Engineer: The target is a four-helix bundle protein from a Candidatus Saccharibacteria bacterium, and the site mixes greasy side chains with charged ones. How does a nanobody cover the former while satisfying the latter?

The target sequence: MANQRSLQIQEEMIQLSVDVITLCQKLSLPSSVVSQVTRSVTSIGANFTEAQDASSKRDFINKVFIAKKEASETKYWLAIIAKLTNDAGEVAELSERTQKFVMMLQKIVNTSKDANRKSPIVNASEMANR

The starting nanobody: QVQLQESGGGLVQAGGSLRLSCAASGRTSDILEMGWYRQAPGKERELVATISDSGYTKYADSVRGRFTIARDNAKNTVYLQMNSLNPEDTAVYYCNAFLLSEETFRLEDYWGQGTQVTVSS

Co-folded model of the target and the binder:
Amino acid sequence: MANQRSLQIQEEMIQLSVDVITLCQKLSLPSSVVSQVTRSVTSIGANFTEAQDASSKRDFINKVFIAKKEASETKYWLAIIAKLTNDAGEVAELSERTQKFVMMLQKIVNTSKDANRKSPIVNASEMANR
Amino acid sequence: QVQLQESGGGLVQAGGSLRLSCAASGRTSDILEMGWYRQAPGKERELVATISDSGYTKYADSVRGRFTIARDNAKNTVYLQMNSLNPEDTAVYYCNAFLLSEETFRLEDYWGQGTQVTVSS
Repeated sequence: MANQRSLQIQEEMIQLSVDVITLCQKLSLPSSVVSQVTRSVTSIGANFTEAQDASSKRDFINKVFIAKKEASETKYWLAIIAKLTNDAGEVAELSERTQKFVMMLQKIVNTSKDANRKSPIVNASEMANR
Repeated sequence: QVQLQESGGGLVQAGGSLRLSCAASGRTSDILEMGWYRQAPGKERELVATISDSGYTKYADSVRGRFTIARDNAKNTVYLQMNSLNPEDTAVYYCNAFLLSEETFRLEDYWGQGTQVTVSS
């Protein structure tokens, strides 16, 4: 069962997606740009949600890493949108919310990798015996 | 595991201020975010403020501009400065730590015991 803060984060990711899509509906943007940012922003929460149900540590890390990459891509598309419109303040707010997720998701990945690498001296000894 | 200890609650007059503290101990390196939640009688526990490992903050609308969350990473302690208190702020305040559990490999919440804040009119 997902904890209270994870459910709140999931809701924040859903709301980010809704706000980006709603902004795109307000603006006169090329359909390809709208399609790309919609795919990337909705993929953040989708992959985070799948990580909650991961079947292994490797699967969890992979899903979180994909969510981070989609958040980074979303920032790229938001930067393009900012240059195509006069609503730079609203786009900047969306980009900042996205960056908060990039940083959180990166921390999860780093913490997971550090746990995997806590025995370097033991590993050297074990390799010598192989 | 992580243990959380709150302090700083008490009785205060409307318009007054309090500063809550929460010290984290145990496996604190895995903490992604810390924060404060509150529960008034007959109501559900609600978010008040959070601060991430990277320093990003989030506030409930009802406290924005009046409360400030801050973190002292050297002491693994978060603070909630509560200004311009009103009777609607009366609640038990709980410290929260959000982290990745190495044992379960799941994102988990850890909670303190709570500290009572009472604002009299």

Analyst: All structures and binding effects here are computed, not measured. Numbering runs sequentially along each chain, with no antibody scheme. Each round modifies the parent, the best design so far.

Engineer: What does Leu32Phe do in CDR1?

Analyst: Predicted affinity is lower. Leu32 lies against the target's Lys107 and Ile108, while the ring trades Lys107 for Thr111. The binder shifts, and its Tyr37 loses a hydrogen bond to target Gln8, suggesting that the extra bulk fits poorly. Leucine stays.

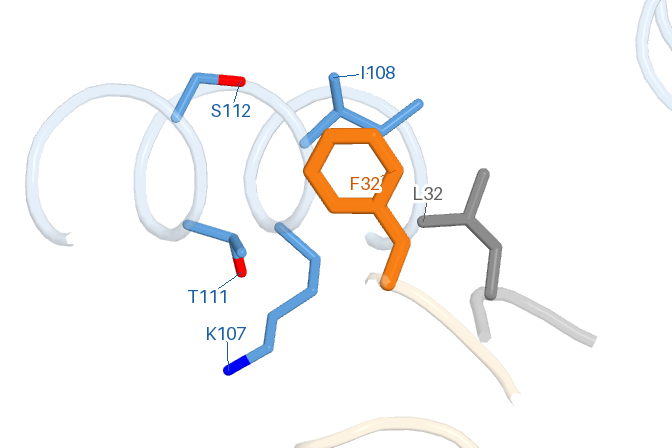
Leu32Phe near target Lys107, Ile108 and Thr111, with the old side chain gray, the new one orange and target residues blue. Each close-up shows one of several predicted models, with close polar atoms joined by dashes; some don't hold up in repeat predictions, and the text doesn't count them.

Engineer: And Leu100Val/Asp109Glu in CDR3?

Analyst: The pair outperforms in silico and becomes the parent. Valine touches target Ile108 and Thr111, where leucine touched Phe60 and Ser112. The longer Glu109 keeps the hydrogen bonds to the target backbone at Gln4 and Arg5 and adds packing against Gln4. Either substitution could be responsible.

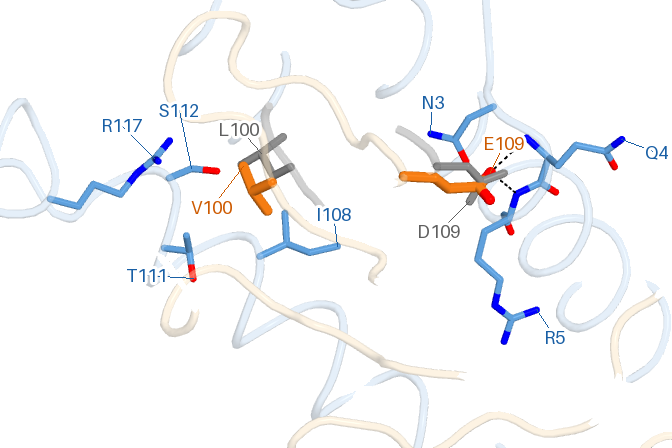
Leu100Val/Asp109Glu with target Gln4, Arg5, Ile108 and Thr111.

Engineer: What about Phe98His, also in CDR3?

Analyst: It is strongly disfavored by the calculation, which finds no reliable binding arrangement. Phe98 rests on target Arg5, Ser6 and Ile9, a patch that the smaller, more polar imidazole probably covers poorly. The parent stands.

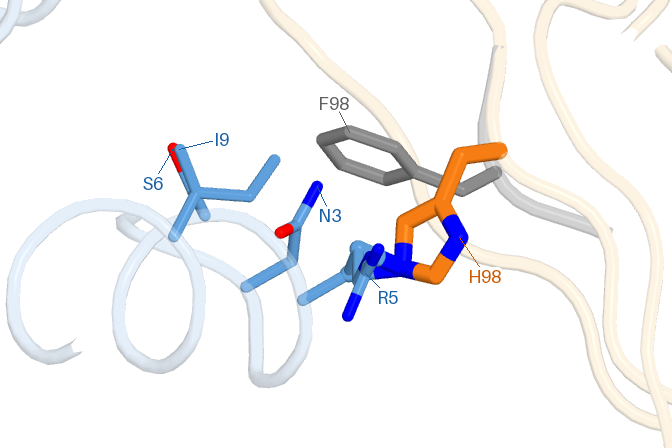
Phe98His beside target Arg5, Ser6 and Ile9.

Engineer: How does Phe98Tyr/Phe105Ile/Glu108Tyr fare in that loop?

Analyst: The modelled interaction gets stronger, so all three carry forward. Tyr98 keeps the ring's contacts and adds a hydrogen bond to target Ser6. At binder position 105, isoleucine retains target Lys57 and Phe60, leaves Ser56, and reaches Ser112, Ala115 and Asn116, bridging two helices. Tyr108, like the glutamate, only grazes target Asn3. Elsewhere, binder Lys58 loses its salt bridge to Glu12. No single substitution can take the credit.

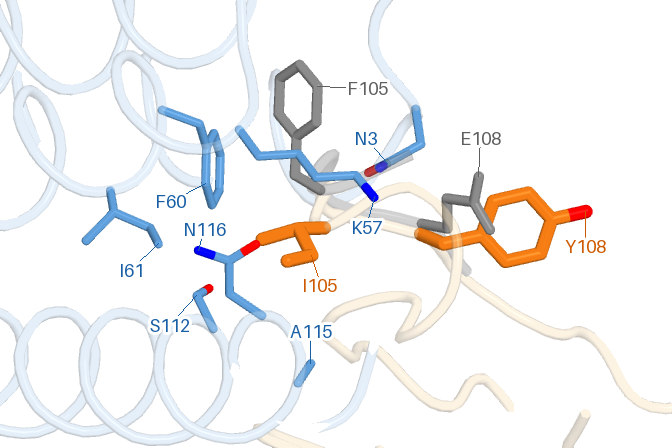
The Phe105Ile and Glu108Tyr substitutions with target Asn3, Lys57, Phe60, Ser112 and Asn116.

Engineer: What happens with Glu109Thr in CDR3?

Analyst: The predicted effect is negative, so glutamate remains. It packs against target Asn3 and Gln4 and hydrogen-bonds to the backbone of Gln4 and Arg5, whereas threonine merely brushes Arg5. Aspartate also made those bonds, so a carboxylate seems to matter.

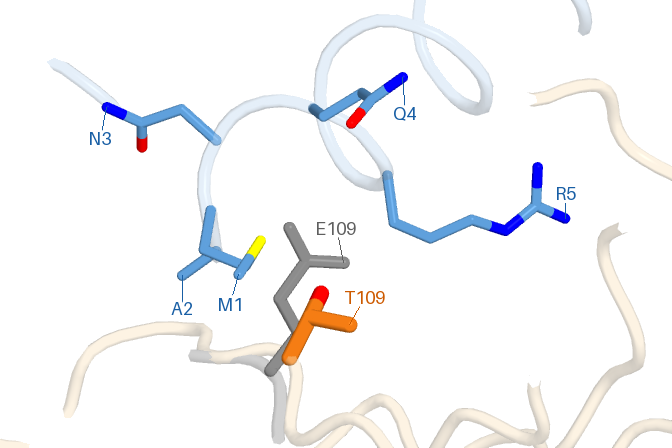
Glu109Thr next to target Asn3, Gln4 and Arg5.

Engineer: And Leu107Asp, two residues earlier?

Analyst: Predicted affinity is far lower, with no credible complex, and the substitution is dropped. Leu107 nestles against target Phe48, Phe60 and Ile108 while its backbone hydrogen-bonds to Asn3. Burying a charge among those hydrophobic groups would probably cost it water and offer no partner in return.

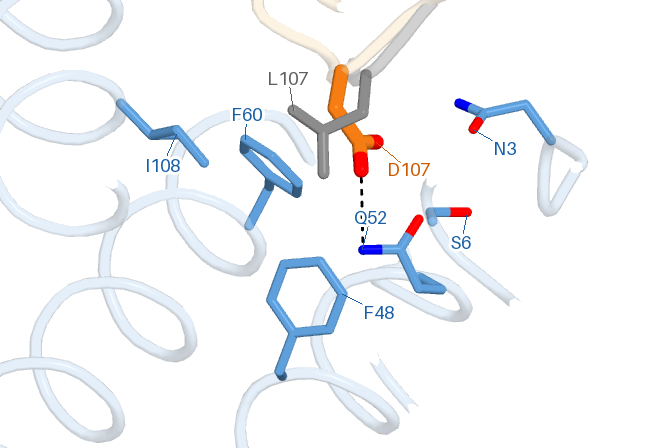
Leu107Asp among target Phe48, Phe60 and Ile108.

Engineer: What comes of Tyr98Trp/Tyr108Glu in CDR3?

Analyst: It underperforms badly in silico and is discarded. No dependable pose remains to show what replaces Tyr98's contacts with target Arg5, Ser6 and Ile9. Earlier parents tolerated Glu108, at the fringe by target Asn3, so the bulky indole is the likelier cause, though it is not isolated.

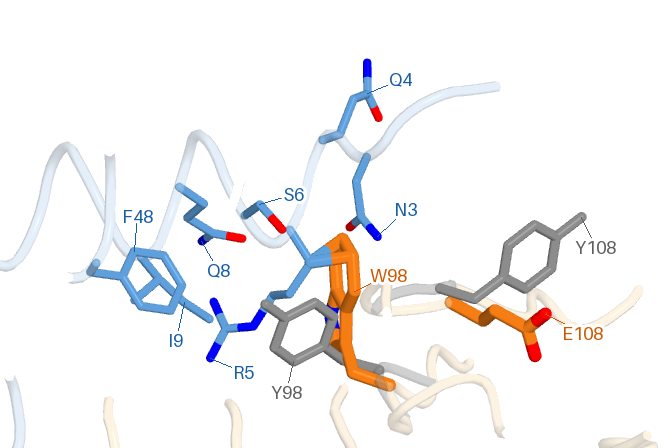
Tyr98Trp/Tyr108Glu with target Asn3, Arg5, Ser6 and Ile9.

Engineer: How about Tyr56Phe/Ile105Leu, in CDR2 and CDR3?

Analyst: Predicted affinity is essentially unchanged, and the parent is kept. Without the hydroxyl, Phe56 loses the hydrogen bond to target Glu96, and it touches Gln99 instead of Met103. Leu105 gains target Ile61 but gives up Ala115 and Asn116. The differences may be minor or may cancel.

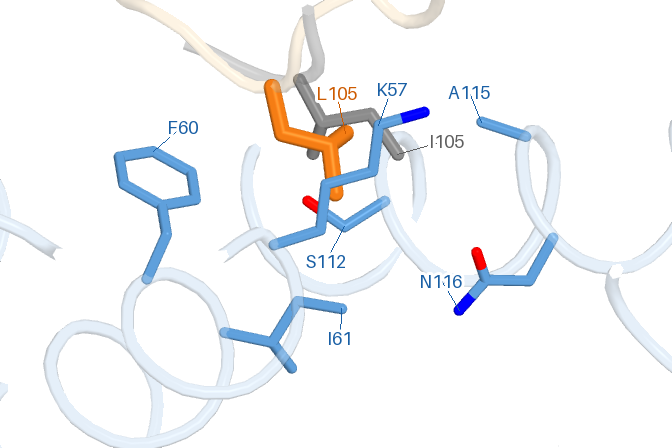
The Ile105Leu substitution with target Phe60, Ile61, Ala115 and Asn116.

Engineer: What about Ile31Gln in CDR1, together with Ile105Phe/Leu107Ser in CDR3?

Analyst: The modelled interaction gets much weaker, with no trustworthy pose, so none is retained. Ile31 hardly touches target Lys107, and earlier parents accommodated Phe105. Suspicion therefore falls on Ser107, too small and polar to replace leucine against target Phe48, Phe60 and Ile108, but the three effects cannot be separated.

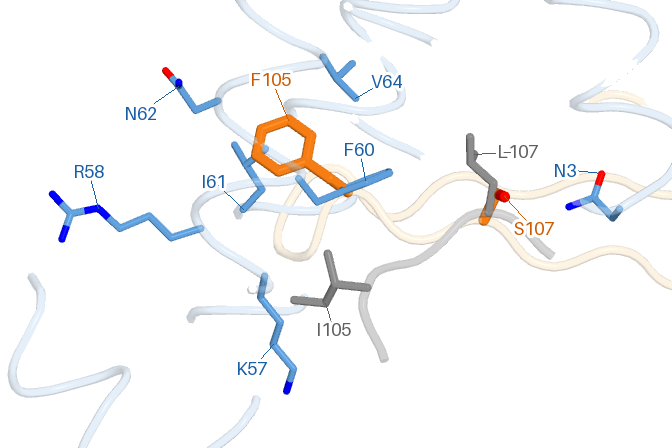
Ile105Phe and Leu107Ser laid onto the parent's pose, near target Asn3, Lys57, Phe60 and Ile61.

Engineer: What does Ser101Asn do in CDR3?

Analyst: It is favored by the calculation and joins the parent. Neither residue makes lasting contact with the target, and binder Tyr56 loses its hydrogen bond to Glu96. The contacts do not explain the gain; an effect on loop shape is only a guess.

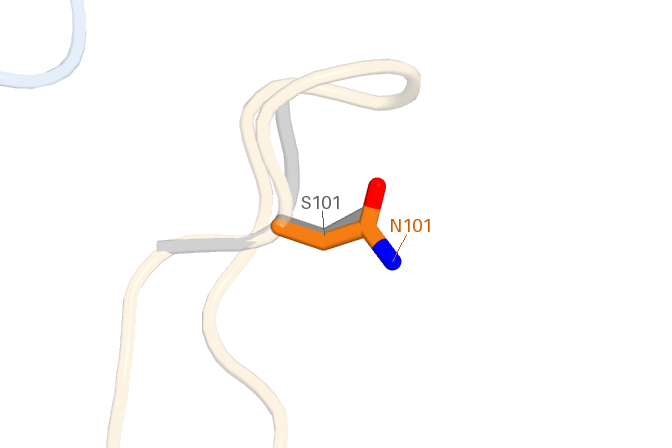
Ser101Asn, with no target residue close enough to draw.

Engineer: And Glu102Leu/Ile105Gln, in the same loop?

Analyst: The pair underperforms in silico and is set aside. Leu102 adds target Thr111 to the existing Ala115 contact. Gln105 hydrogen-bonds to target Asn116 and the Ser112 backbone but loses packing against Ile61 and Ala115. Those bonds may not repay the lost hydrophobic contact, although Leu102 could also contribute.

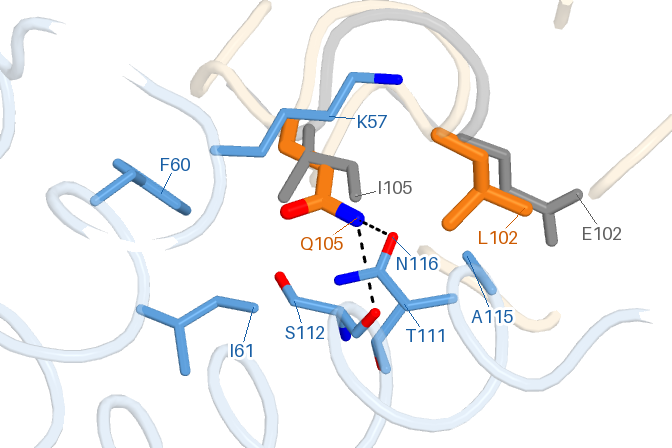
Glu102Leu/Ile105Gln with target Ile61, Thr111, Ser112, Ala115 and Asn116.

Engineer: What about the charge reversal Lys58Asp in CDR2?

Analyst: Predicted affinity is higher, making this the new parent. Lysine was touching target Glu12 without a salt bridge, and aspartate puts a like charge nearby, which does not explain the gain. Adjustments elsewhere might: binder Leu47 meets Gln8, Tyr56 regains its bond to Glu96, and Glu109 packs against Arg5 again.

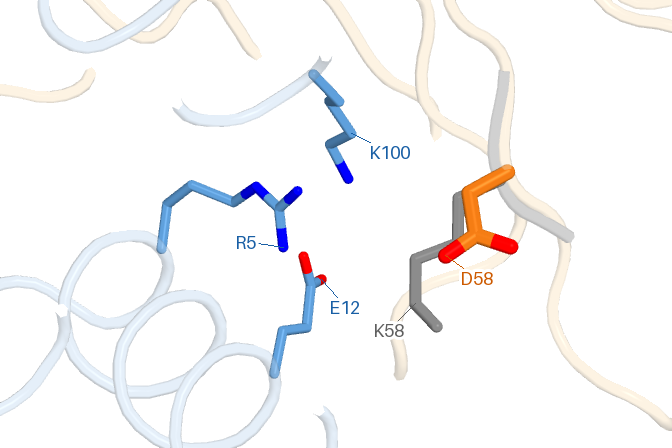
Lys58Asp near target Arg5, Glu12 and Lys100.

Engineer: How does Glu102Leu fare alone in CDR3?

Analyst: The predicted effect is neutral, so Glu102 stays. Leucine rests on target Ala115, which glutamate now only skims, to no evident benefit. That points to Gln105 as the liability in the earlier pair, although the parent has since changed.

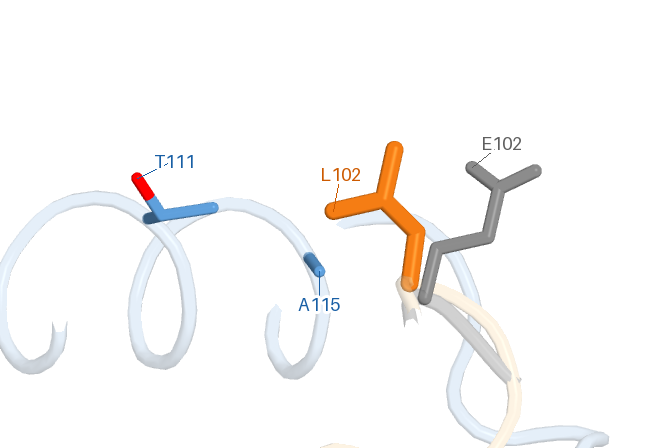
Glu102Leu beside target Thr111 and Ala115.

Engineer: And Asp53Pro/Arg106Tyr, in CDR2 and CDR3?

Analyst: The calculation heavily disfavors it and yields no convincing complex, so the parent holds. Asp53 forms a salt bridge with target Lys107, while Arg106 hydrogen-bonds to the target's Ala54 backbone and leans on Phe60. Proline removes the charge and constrains the loop, and tyrosine lacks the guanidinium. Either might be the cause.

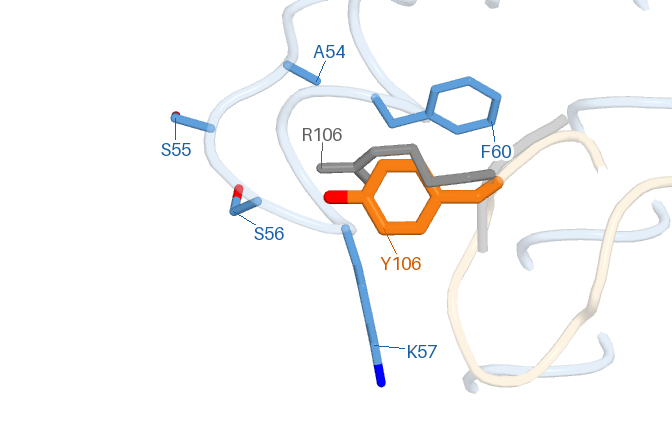
Arg106Tyr laid onto the parent's pose, near target Ala54 and Phe60.

Engineer: What does Glu33Gln do in CDR1?

Analyst: The modelled interaction weakens, and glutamate is kept. Its salt bridge with target Arg5 becomes a hydrogen bond from a neutral amide, and its contact with Met104 disappears. The two side chains are nearly the same size, so charge is probably what counts.

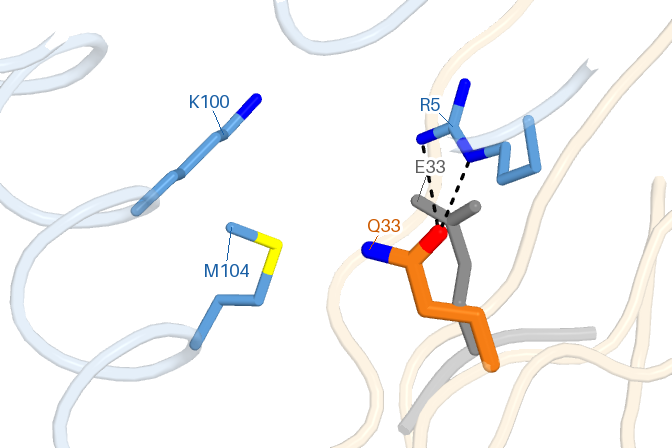
Glu33Gln with target Arg5 and Met104.

Engineer: What about Tyr98Trp/Leu107Ile in CDR3?

Analyst: The predicted effect is strongly negative, with no reliable pose, and neither is adopted. Tryptophan may crowd target Arg5, Ser6 and Ile9, consistent with its earlier appearance. Isoleucine branches nearer the backbone than leucine and may fit differently against target Phe48, Phe60 and Ile108. Neither is tested alone.

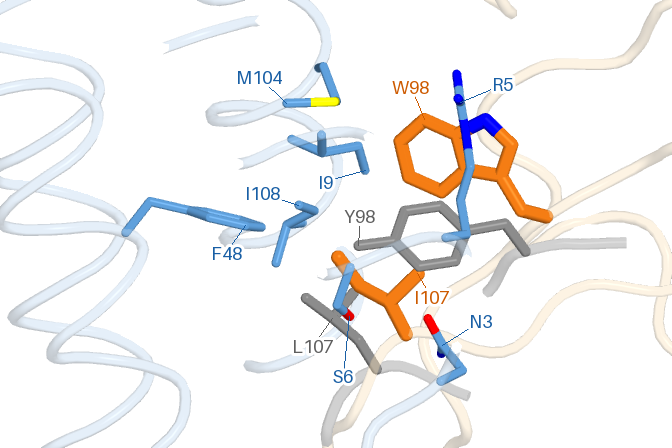
Tyr98Trp/Leu107Ile with target Arg5, Ser6, Ile9, Phe48 and Ile108.

Engineer: Which design comes out best overall?

Analyst: The one carrying Lys58Asp/Phe98Tyr/Leu100Val/Ser101Asn/Phe105Ile/Glu108Tyr/Asp109Glu. Its predicted affinity is far higher than the starting design's, and its interface is modelled with confidence.

Its sequence: QVQLQESGGGLVQAGGSLRLSCAASGRTSDILEMGWYRQAPGKERELVATISDSGYTDYADSVRGRFTIARDNAKNTVYLQMNSLNPEDTAVYYCNAYLVNEETIRLYEYWGQGTQVTVSS

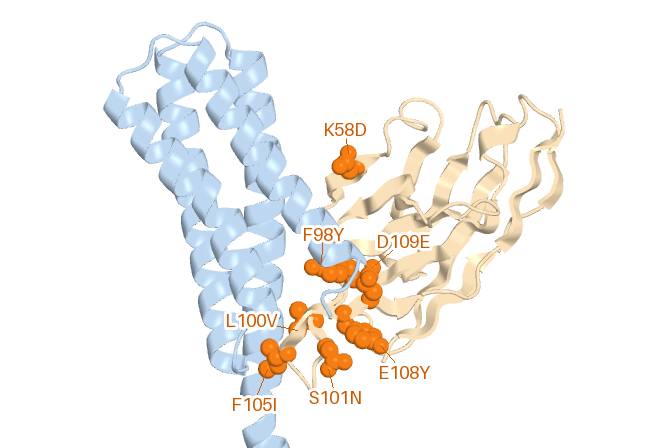
The whole final complex, with the target pale blue, the binder pale orange and side chains that differ from the start as orange spheres.

Engineer: So what does this target want from a binder?

Analyst: The predictions favor a well-fitted hydrophobic CDR3. Binder Leu107 covers target Phe48, Phe60 and Ile108, with Val100 alongside. Position 105 takes a nonpolar side chain such as isoleucine or leucine, and position 98 a six-membered aromatic ring over target Arg5, Ser6 and Ile9.

They also favor carboxylates at binder positions 33 and 109, for the target's Arg5 side chain and its Gln4 and Arg5 backbone respectively. Binder Asp53 and Arg106 look worth keeping, though they are only tested together. Asn101 and Asp58 are preferred without a clear direct explanation.

On the binder, the calculations argue against phenylalanine at 32, histidine at 98, aspartate at 107 and removing the charge at 33 or 109. Tryptophan at 98, glutamine at 105 and other replacements for Leu107 are suspect too, but only on evidence from combined substitutions.